# Editing an antibody Fv against a Cytophagales nucleotidyltransferase

Target nucleotidyltransferase: MAYDDPNHNVFEIFKRNAVEYMVVGGFAVSYYGDYRKSKTASGHELDKPDLDFWYNPSYENYYRLLNALQELGRDVTRYRDDPAPSPKKSVFKYEFDDYTLDVLPIIKASLKFWEAYTRRKVIEQNGIEIPFISLDDLIQDKQAMGRQKDLADIENLKRNNPPQVS

Starting Fv: VH: EVKLVESGGDLVKPGGSLKLSCAASGFTFSEYPTSWVRQTPDKRLEWVATISAARRKTYYPDSVKGRFTISRDNAKNTLYLQMSSLKSEDTAMYYCARYDYTYGPTLEYWGQGTTVTVSS VL: DIELTQSPSSLTVTAGEKVTMSCKSSQSFDDDGDDDDLITWYQQKPGQPPKLLIYWDSTRASGVPDRFTGSGSGRDFTLTISSVQAEDLAVYYCQNHVRLPFTFGAGTKLELK

Backbone model:
Amino acid sequence: MAYDDPNHNVFEIFKRNAVEYMVVGGFAVSYYGDYRKSKTASGHELDKPDLDFWYNPSYENYYRLLNALQELGRDVTRYRDDPAPSPKKSVFKYEFDDYTLDVLPIIKASLKFWEAYTRRKVIEQNGIEIPFISLDDLIQDKQAMGRQKDLADIENLKRNNPPQVS
Amino acid sequence: EVKLVESGGDLVKPGGSLKLSCAASGFTFSEYPTSWVRQTPDKRLEWVATISAARRKTYYPDSVKGRFTISRDNAKNTLYLQMSSLKSEDTAMYYCARYDYTYGPTLEYWGQGTTVTVSS
Amino acid sequence: DIELTQSPSSLTVTAGEKVTMSCKSSQSFDDDGDDDDLITWYQQKPGQPPKLLIYWDSTRASGVPDRFTGSGSGRDFTLTISSVQAEDLAVYYCQNHVRLPFTFGAGTKLELK
């Protein structure tokens, strides 16, 4: 399968290019809500996942991101050709055969990237490292979005991940 | 082995015109934005012009806007600076410089320069 | 336009000494109080073109010895040479590479005894 091949896997390519990022959004909700809890989940597979990456919008990481996107086969010439880019305002949206990819410099929660990054949850699946936003930060982002769907996600996340006491 | 060689510097009278060239080799010239930077006799560096790789966008400081035109011929691997309405303040060593994509819009490769003198 | 003020204009030191030179921007770039990487440093030895030394305030270009350290934030940036070598005789320039026009400081000349 294309995303299982380390040479073509988006997570391996981002790691190989040293991109500072975290998985957010629906794929992170699926990880915390479904993967950890359900061995009796339906036999139906995801047709095409939607991946949302929150990236560190520094200039250095921006060019690491461009290198990764180029390795994924995307034409980044117009971004490299810009002598004064604005990483903090740069959003990348791509459709691949096996997934869609949104790469965002900001999320709705009022979180600093570096602080959230130290809390990230790095999970290994089939030898491939996936850096997820922390559960607490994911809930904060869903609270800040505030749509009915997001509130339902919060309840599901809290139900499946009861808080730990000190 | 990236190489940039400037030429065309000369002595010119005020109000005159001059065209500088920069021959590029050792890299795929058409894929890189390139710039002119000048160094005046008092050793100050001044950015003069930048052109995108695809020749779609050009950029200038106010000091030369309307008088200087940057251009490129990707088939000949050559960058140009057309200068007109020259002033004594334009007296300088003119460098051609190229971006380094690995590190962003920084000028990693510079030529040896060509001297323009504007004097009566 | 961003003006970059470099100080001192010149330094005379002996080999092995630590030197620090300053680059101050006329404008702050802190929208969010986070890392806005604004300054590139160049080294120019006599009779040579400028050479890229430090970019993104603190990242050394390829082949630059680790005795060169860039730092700073907001409006105040420094270049430090921890133990000056004979080959470090040069003029050092800072540049704004983020906002058009891409302005340079006037330079700091380093001389060795």
């Amino acid at each position: 399968m294309a995303y299982d091949d380390p040479n073509h896997n988006v997570f391996e390519i981002f790691k190989r290019n040293a991109v500072e990022y975290m998985v957010v959004g629906g794929f992170a909700v699926s990880y915390y809500g479904d993967y950890r809890k359900s061995k009796t989940a339906s036999g139906h597979e995801l047709d095409k996942p939607d991946l949302d990456f929150w990236y560190n919008p520094s200039y250095e990481n921006y060019y690491r991101l461009l290198n990764a996107l180029q390795e994924l086969g995307r034409d980044v010439t117009r971004y490299r050709d810009d002598p004064a880019p604005s990483p903090k305002k740069s959003v990348f949206k791509y459709e691949f055969d096996d997934y869609t990819l949104d790469v965002l410099p900001i999320i709705k929660a009022s979180l600093k990237f570096w602080e959230a990054y130290t809390r990230r949850k790095v999970i290994e699946q089939n030898g491939i490292e996936i850096p997820f936003i922390s559960l607490d930060d994911l809930i904060q982002d869903k609270q800040a979005m505030g749509r009915q769907k997001d509130l339902a996600d919060i309840e599901n996340l809290k139900r499946n991940n009861p808080p730990q006491v000190s | 082995e990236v190489k940039l060689v400037e030429s065309g510097g000369d002595l010119v009278k005020p109000g005159g015109s001059l065209k500088l060239s920069c021959a590029a080799s050792g890299f795929t010239f058409s894929e890189y934005p390139t710039s002119w930077v000048r160094q005046t006799p008092d050793k100050r560096l001044e950015w003069v012009a930048t052109i995108s790789a695809a020749r779609r966008k050009t950029y200038y400081p106010d000091s030369v806007k309307g008088r200087f035109t940057i251009s490129r011929d990707n088939a000949k691997n050559t960058l140009y600076l057309q200068m007109s309405s020259l002033k004594s303040e334009d007296t300088a060593m003119y460098y051609c410089a190229r971006y380094d994509y690995t590190y962003g819009p920084t000028l990693e490769y510079w030529g040896q320069g060509t001297t323009v003198t504007v004097s009566s | 336009d961003i003006e970059l003020t470099q100080s001192p204009s010149s330094l005379t030191v002996t080999a092995g000494e630590k030197v620090t030179m300053s680059c101050k921007s006329s404008q702050s770039f802190d929208d969010d109080g986070d890392d806005d990487d604004l300054i590139t440093w160049y080294q120019q030895k006599p009779g040579q073109p400028p050479k890229l030394l430090i970019y993104w305030d603190s990242t050394r270009a390829s082949g630059v010895p680790d005795r060169f350290t860039g730092s700073g934030s907001g409006r105040d940036f420094t270049l430090t040479i921890s133990s000056v070598q004979a080959e470090d005789l040069a003029v050092y320039y800072c540049q704004n590479h983020v906002r058009l026009p891409f302005t340079f400081g006037a330079g700091t000349k380093l001389e060795l005894k």

The site combines helical residues of the target (Tyr59, Glu60, Tyr63, Thr77, Arg80 and Asp81) with loop residues (Asp82, Pro83, Ala84, Pro85 and Lys88). Antibody residues are marked heavy or light, and numbering runs sequentially along each chain, without an antibody numbering scheme.

All structures and binding effects are computed, not measured, and reflect how a structure prediction model judges the interface. Each variant is compared with the incumbent, the best design so far. The first incumbent is the starting Fv, which has no reliable placement on the target.

## 1. Heavy Pro33 and light Trp56

Aspartate in place of heavy Pro33, with tyrosine in place of light Trp56, has a negative predicted effect. CDR-H1 gains a charge and CDR-L2 gets a smaller aromatic ring. Neither design docks convincingly, so contacts cannot explain the result.

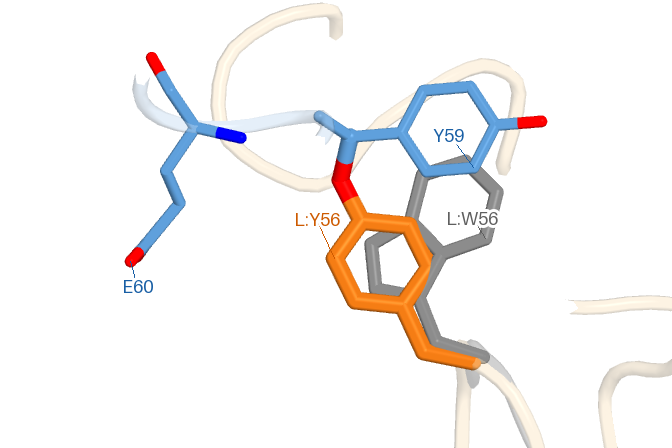
Tyrosine (orange) in place of light Trp56 (gray) is shown with target Tyr59 and Glu60 (blue), the old binder laid onto the new pose. Dashes in these pictures mark polar contacts in a single prediction; only those that persist from model to model count as bonds in the text.

## 2. Heavy Pro105 and light Phe102

With leucine in place of heavy Pro105 and isoleucine in place of light Phe102, the Fv is expected to be a weaker binder. The edits remove a backbone constraint from CDR-H3 and an aromatic ring from CDR-L3. The pose remains uncertain, and their effects cannot be separated.

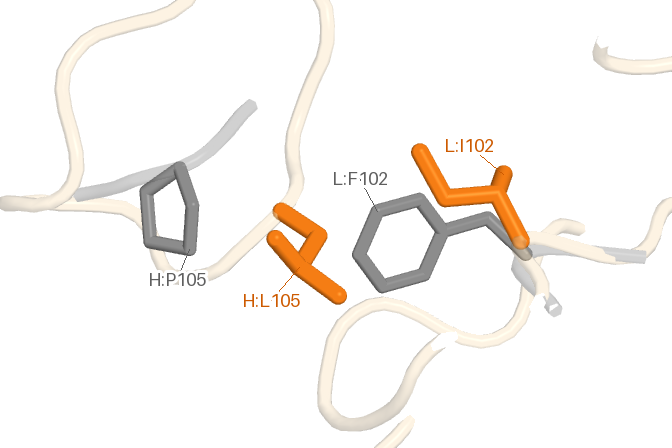
Leucine in place of heavy Pro105 and isoleucine in place of light Phe102 appear with the old binder overlaid on the new pose and no target residue near enough to draw.

## 3. Heavy Ser52 and Ala53

Aspartate in place of heavy Ser52, together with asparagine in place of heavy Ala53, is disfavored by the calculation. Two small CDR-H2 side chains become larger and more polar, but there is no dependable pose to show what they meet.

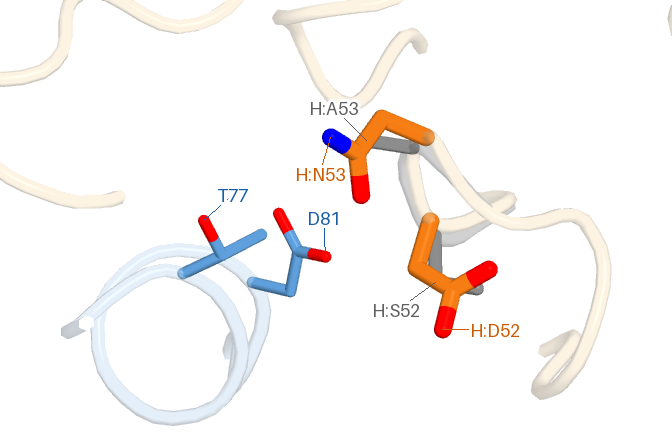
Aspartate in place of heavy Ser52 and asparagine in place of heavy Ala53 are drawn with target Thr77 and Asp81.

## 4. Heavy Ala54

For asparagine in place of heavy Ala54, the predicted effect is negative. This lone CDR-H2 edit shows a preference for the methyl group over the larger amide in this background, although the unsettled docking leaves the reason open.

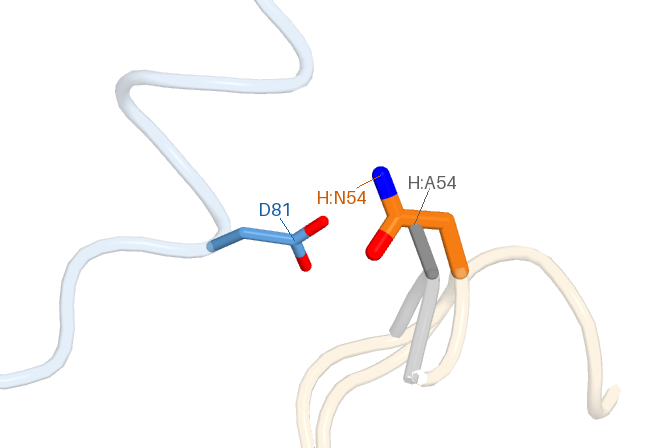
Asparagine in place of heavy Ala54 is shown with target Asp81.

## 5. Heavy Ser52 and light Asp36

Tyrosine in place of heavy Ser52 and glutamate in place of light Asp36 give a variant expected to bind more weakly. One edit adds bulk to CDR-H2, and the other lengthens an acidic side chain in CDR-L1. No trustworthy contacts implicate either.

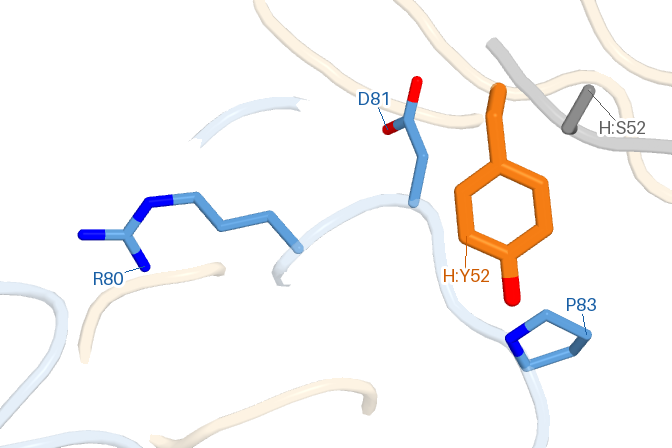
Tyrosine in place of heavy Ser52 appears with target Arg80, Asp81 and Pro83.

## 6. Heavy Tyr59

Threonine in place of heavy Tyr59 is disfavored. This CDR-H2 position keeps a hydroxyl but loses its ring, which suggests that aromatic surface or reach is useful here. The placement is too uncertain to confirm it.

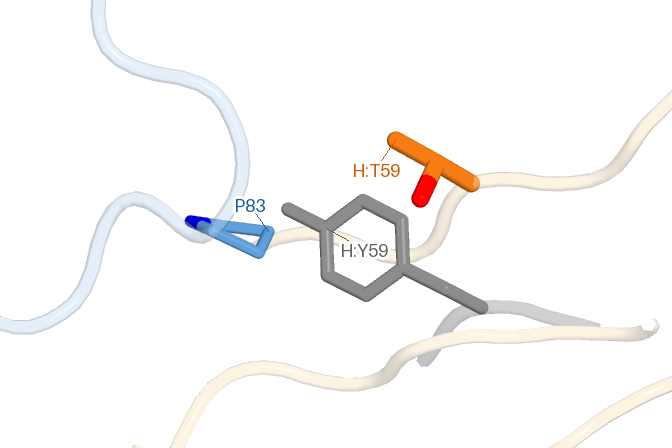
Threonine in place of heavy Tyr59 is drawn with target Pro83.

## 7. Heavy Ser52 and Thr102

With phenylalanine in place of heavy Ser52 and histidine in place of heavy Thr102, in CDR-H3, the predicted effect is negative. Docking is still unresolved. Each larger replacement for heavy Ser52 has fared poorly, hinting at limited room, but each comes with a second edit.

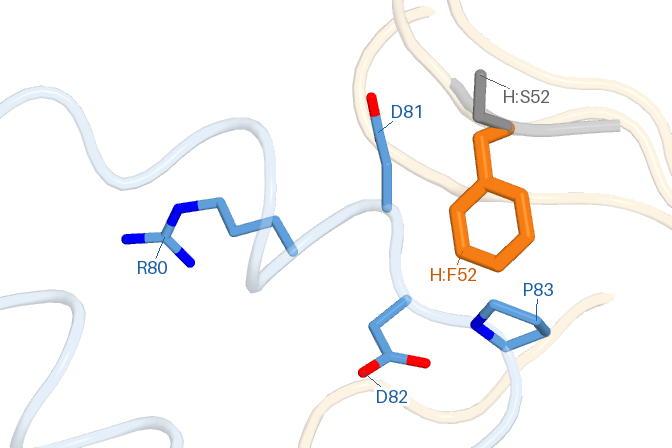
Phenylalanine in place of heavy Ser52 is shown with target Arg80 through Pro83, the old binder laid onto the new pose.

## 8. Heavy Pro33

Leucine in place of heavy Pro33 is strongly favored by the calculation. The Fv now takes a defined pose, in which this CDR-H1 leucine rests against target Asp81 and Pro83. The variant becomes the incumbent.

Leucine reaches farther than proline and frees the backbone from proline's ring. Its nonpolar surface plausibly suits target Pro83, whereas the aspartate of variant 1 would bring a like charge toward target Asp81. That comparison is only suggestive, since variant 1 also alters the light chain.

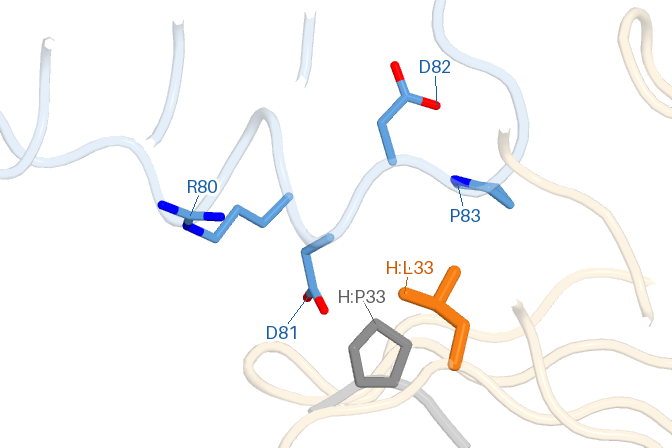
Leucine in place of heavy Pro33 appears with target Arg80, Asp81, Asp82 and Pro83.

## 9. Heavy Thr102 and light Phe102

Given leucine in place of heavy Thr102 and methionine in place of light Phe102, the Fv is expected to be a weaker binder. Light Phe102 lies against target Pro83 and Ala84, while methionine finds no lasting contact. The heavy edit merely trades a glancing contact with target Glu60 for one with target Tyr63.

Elsewhere, light Leu100 settles against target Ala84, but heavy Tyr101 loses its packing against target Tyr63. Lost aromatic packing is a likely cost, though neither edit is tested alone.

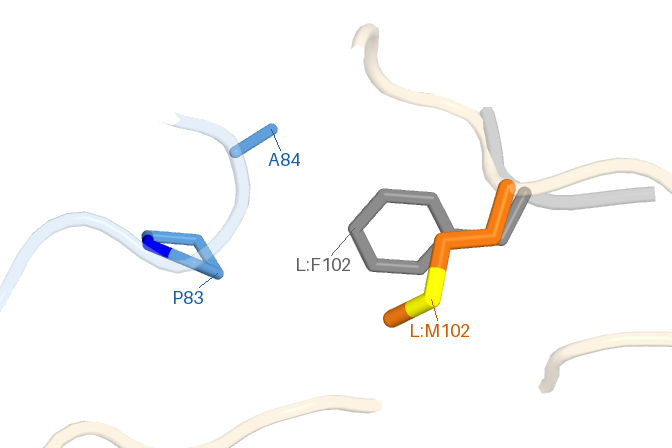
Methionine in place of light Phe102 is drawn with target Pro83 and Ala84.

## 10. Light Asp34

Glutamate in place of light Asp34 has an essentially neutral predicted effect. The CDR-L1 aspartate only grazes target Lys88, whereas the longer glutamate forms a salt bridge with it. Light Asp31 also gains contact with target Lys89. Exposed ion pairs often yield little because water competes for both charges, which may apply here. The incumbent stays.

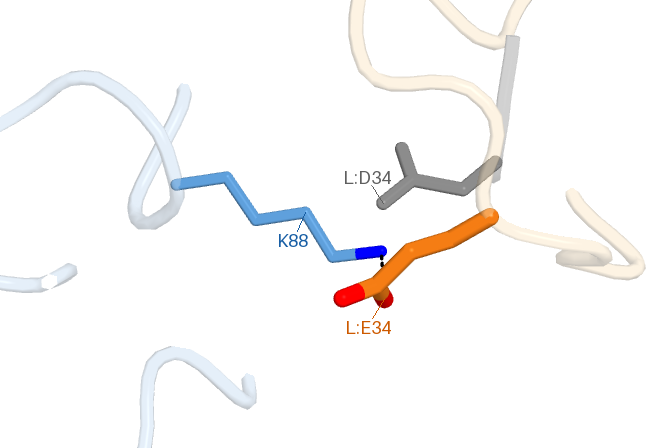
Glutamate in place of light Asp34 is shown with target Lys88.

## 11. Heavy Arg55 and light Leu100

Histidine in place of heavy Arg55, paired with tryptophan in place of light Leu100, is disfavored. In CDR-H2, histidine keeps the backbone hydrogen bond to target Asp81 but loses arginine's packing against target Arg78 and Asp81. In CDR-L3, leucine brushes target Pro83 and Ala84, while the bulkier tryptophan makes no consistent contact. Either loss could matter.

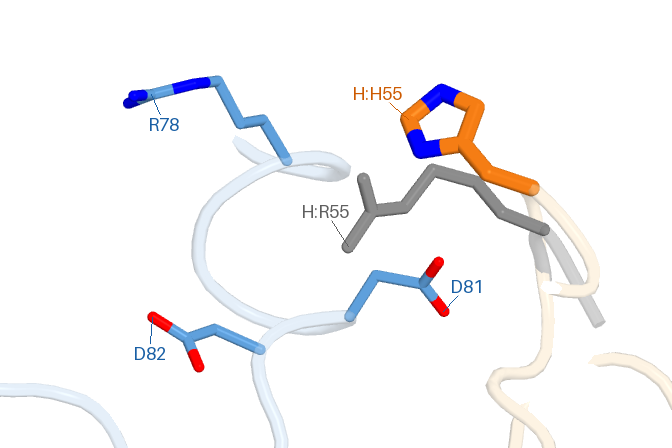
Histidine in place of heavy Arg55 appears with target Arg78, Asp81 and Asp82.

## 12. Light Asp30 and Arg99

For asparagine in place of light Asp30 and tyrosine in place of light Arg99, the predicted effect is negative. The CDR-L1 aspartate skims target Lys88 and Lys89 and the neutral amide does not, so some charge attraction may be lost. Neither residue at light position 99 engages the target steadily. Heavy Ser52 also loses its hydrogen bond to target Asp81, suggesting an effect that spreads across the interface.

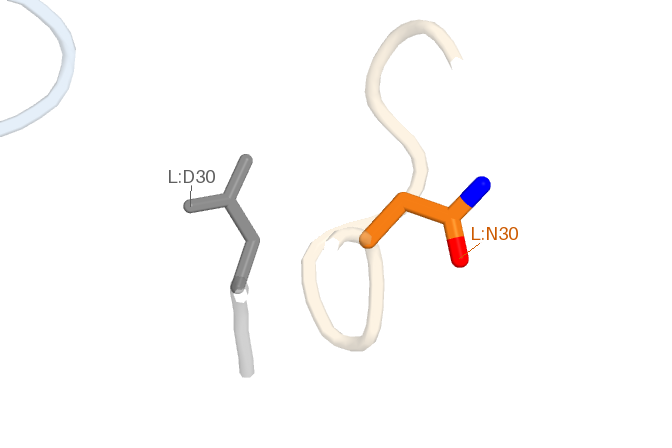
Asparagine in place of light Asp30 is shown with the old binder overlaid on the new pose and no target residue within drawing range.

## 13. Heavy Arg55 and Arg56

With lysine in place of heavy Arg55 and glycine in place of heavy Arg56, the Fv is expected to be a stronger binder. Both edits join heavy Leu33 in the new incumbent.

The contacts do not explain the gain. Lysine retains the backbone hydrogen bond to target Asp81 without arginine's packing, and heavy position 56 remains at the fringe of that aspartate. Since the same packing disappears in variant 11, its loss does not by itself decide the outcome. Glycine may ease the CDR-H2 turn, or less positive charge may help near target Arg78, but neither edit can be credited alone.

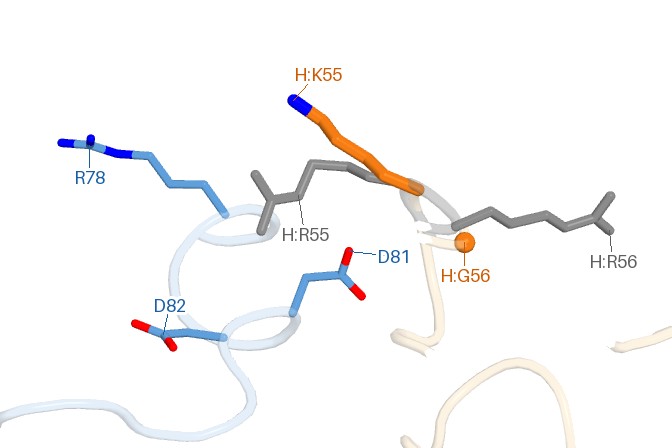
Lysine in place of heavy Arg55 and glycine in place of heavy Arg56 are drawn with target Arg78, Asp81 and Asp82.

## 14. Light Asp34

Glutamate in place of light Asp34, now in the new incumbent, leaves predicted binding about the same. This time aspartate forms the salt bridge to target Lys88 and glutamate has no stable partner, roughly reversing variant 10. The calculation seems indifferent to this particular bridge, and aspartate is retained.

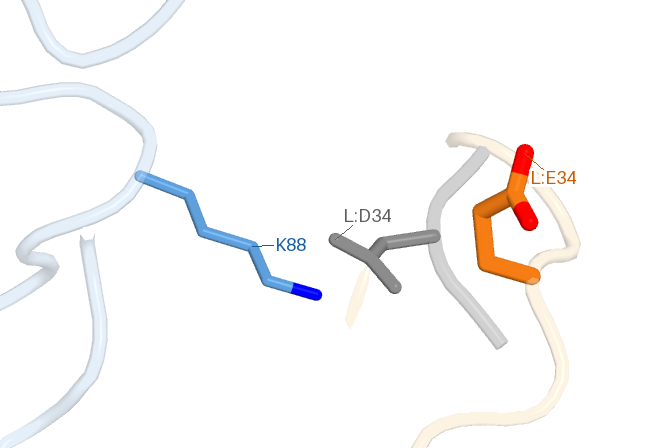
Glutamate in place of light Asp34 appears with target Lys88.

## 15. Heavy Ala53

Serine in place of heavy Ala53 has a strongly negative predicted effect. Serine keeps the backbone hydrogen bond to target Asp81 and adds a side-chain bond to it, while heavy Tyr101 gains packing against target Arg80.

However, heavy Lys55 loses its backbone bond to target Asp81, heavy Tyr99 its bond to the backbone of target Pro83, and heavy Pro105 its packing against target Tyr59. The added hydroxyl appears to shift the fit around the aspartate, buying a local bond at the expense of the wider network.

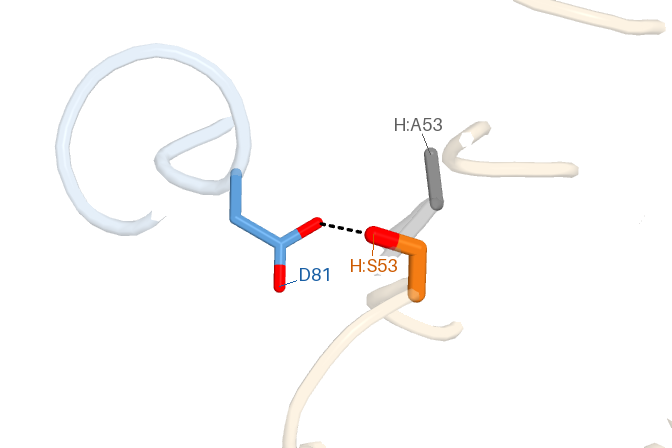
Serine in place of heavy Ala53 is shown with target Asp81.

## 16. Heavy Ala53 and Tyr103

Serine in place of heavy Ala53, combined with valine in place of heavy Tyr103, is strongly disfavored. Serine again bonds to target Asp81, and the same bonds from heavy Lys55 and Tyr99 disappear. Heavy Tyr101 leaves target Tyr63 for packing and a backbone hydrogen bond with target Arg80.

Heavy position 103, in CDR-H3, stays peripheral: tyrosine brushes target Tyr59 and Glu60, and valine brushes target Tyr63. Serine alone suffices for a large predicted loss in variant 15, and valine does not rescue it.

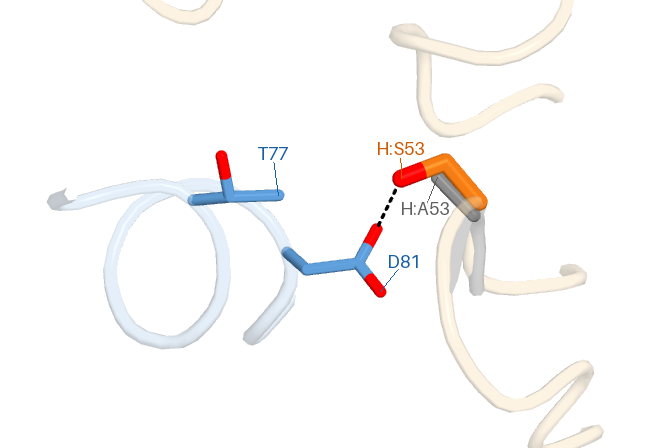
Serine in place of heavy Ala53 is drawn with target Thr77 and Asp81, the old binder laid onto the new pose.

## The resulting design and what the target wants

The best design is variant 13, carrying leucine in place of heavy Pro33, lysine in place of heavy Arg55 and glycine in place of heavy Arg56. It is strongly favored over the start, and its predicted interface is moderately confident.

Final Fv: VH: EVKLVESGGDLVKPGGSLKLSCAASGFTFSEYLTSWVRQTPDKRLEWVATISAAKGKTYYPDSVKGRFTISRDNAKNTLYLQMSSLKSEDTAMYYCARYDYTYGPTLEYWGQGTTVTVSS VL: DIELTQSPSSLTVTAGEKVTMSCKSSQSFDDDGDDDDLITWYQQKPGQPPKLLIYWDSTRASGVPDRFTGSGSGRDFTLTISSVQAEDLAVYYCQNHVRLPFTFGAGTKLELK

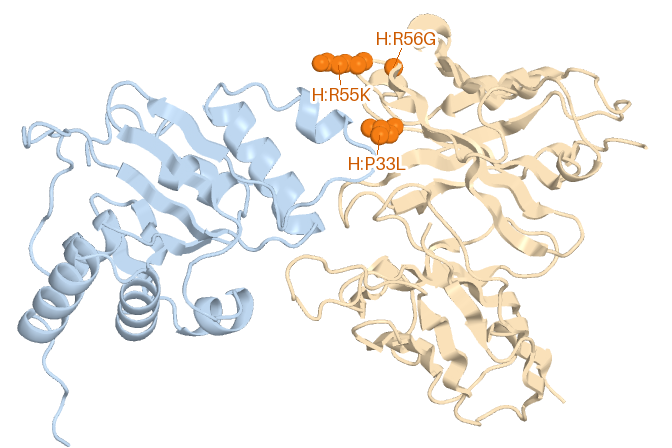
The final complex shows the target in pale blue and the Fv in pale orange, with side chains that differ from the start as orange spheres.

The predictions favor an interface centered on target Asp81 and Pro83. The aspartate accepts hydrogen bonds from heavy Ser52 and the backbone of heavy Ala53, Ala54 and Lys55, with small side chains preferred at heavy positions 52 to 54. Heavy Lys55 and Gly56 are favored as a pair over the arginines. Target Pro83 suits nonpolar and aromatic neighbors: heavy Leu33, the clearest single gain, along with light Phe102, heavy Tyr59 and heavy Tyr99, which also bonds to its backbone.

Around this center, heavy Pro105, light Trp56 and light Val98 offer hydrophobic surface to target Tyr59, and heavy Tyr101 meets target Tyr63. Light Asp34 and Asp36 pair with target Lys88, though glutamate serves about equally at light position 34.

The predictions argue against enlarging heavy Ala53 or Ala54, removing the ring of heavy Tyr59 and, less certainly, replacing heavy Ser52 or light Phe102. Above all, they disfavor an extra hydrogen bond that disturbs the existing network around target Asp81.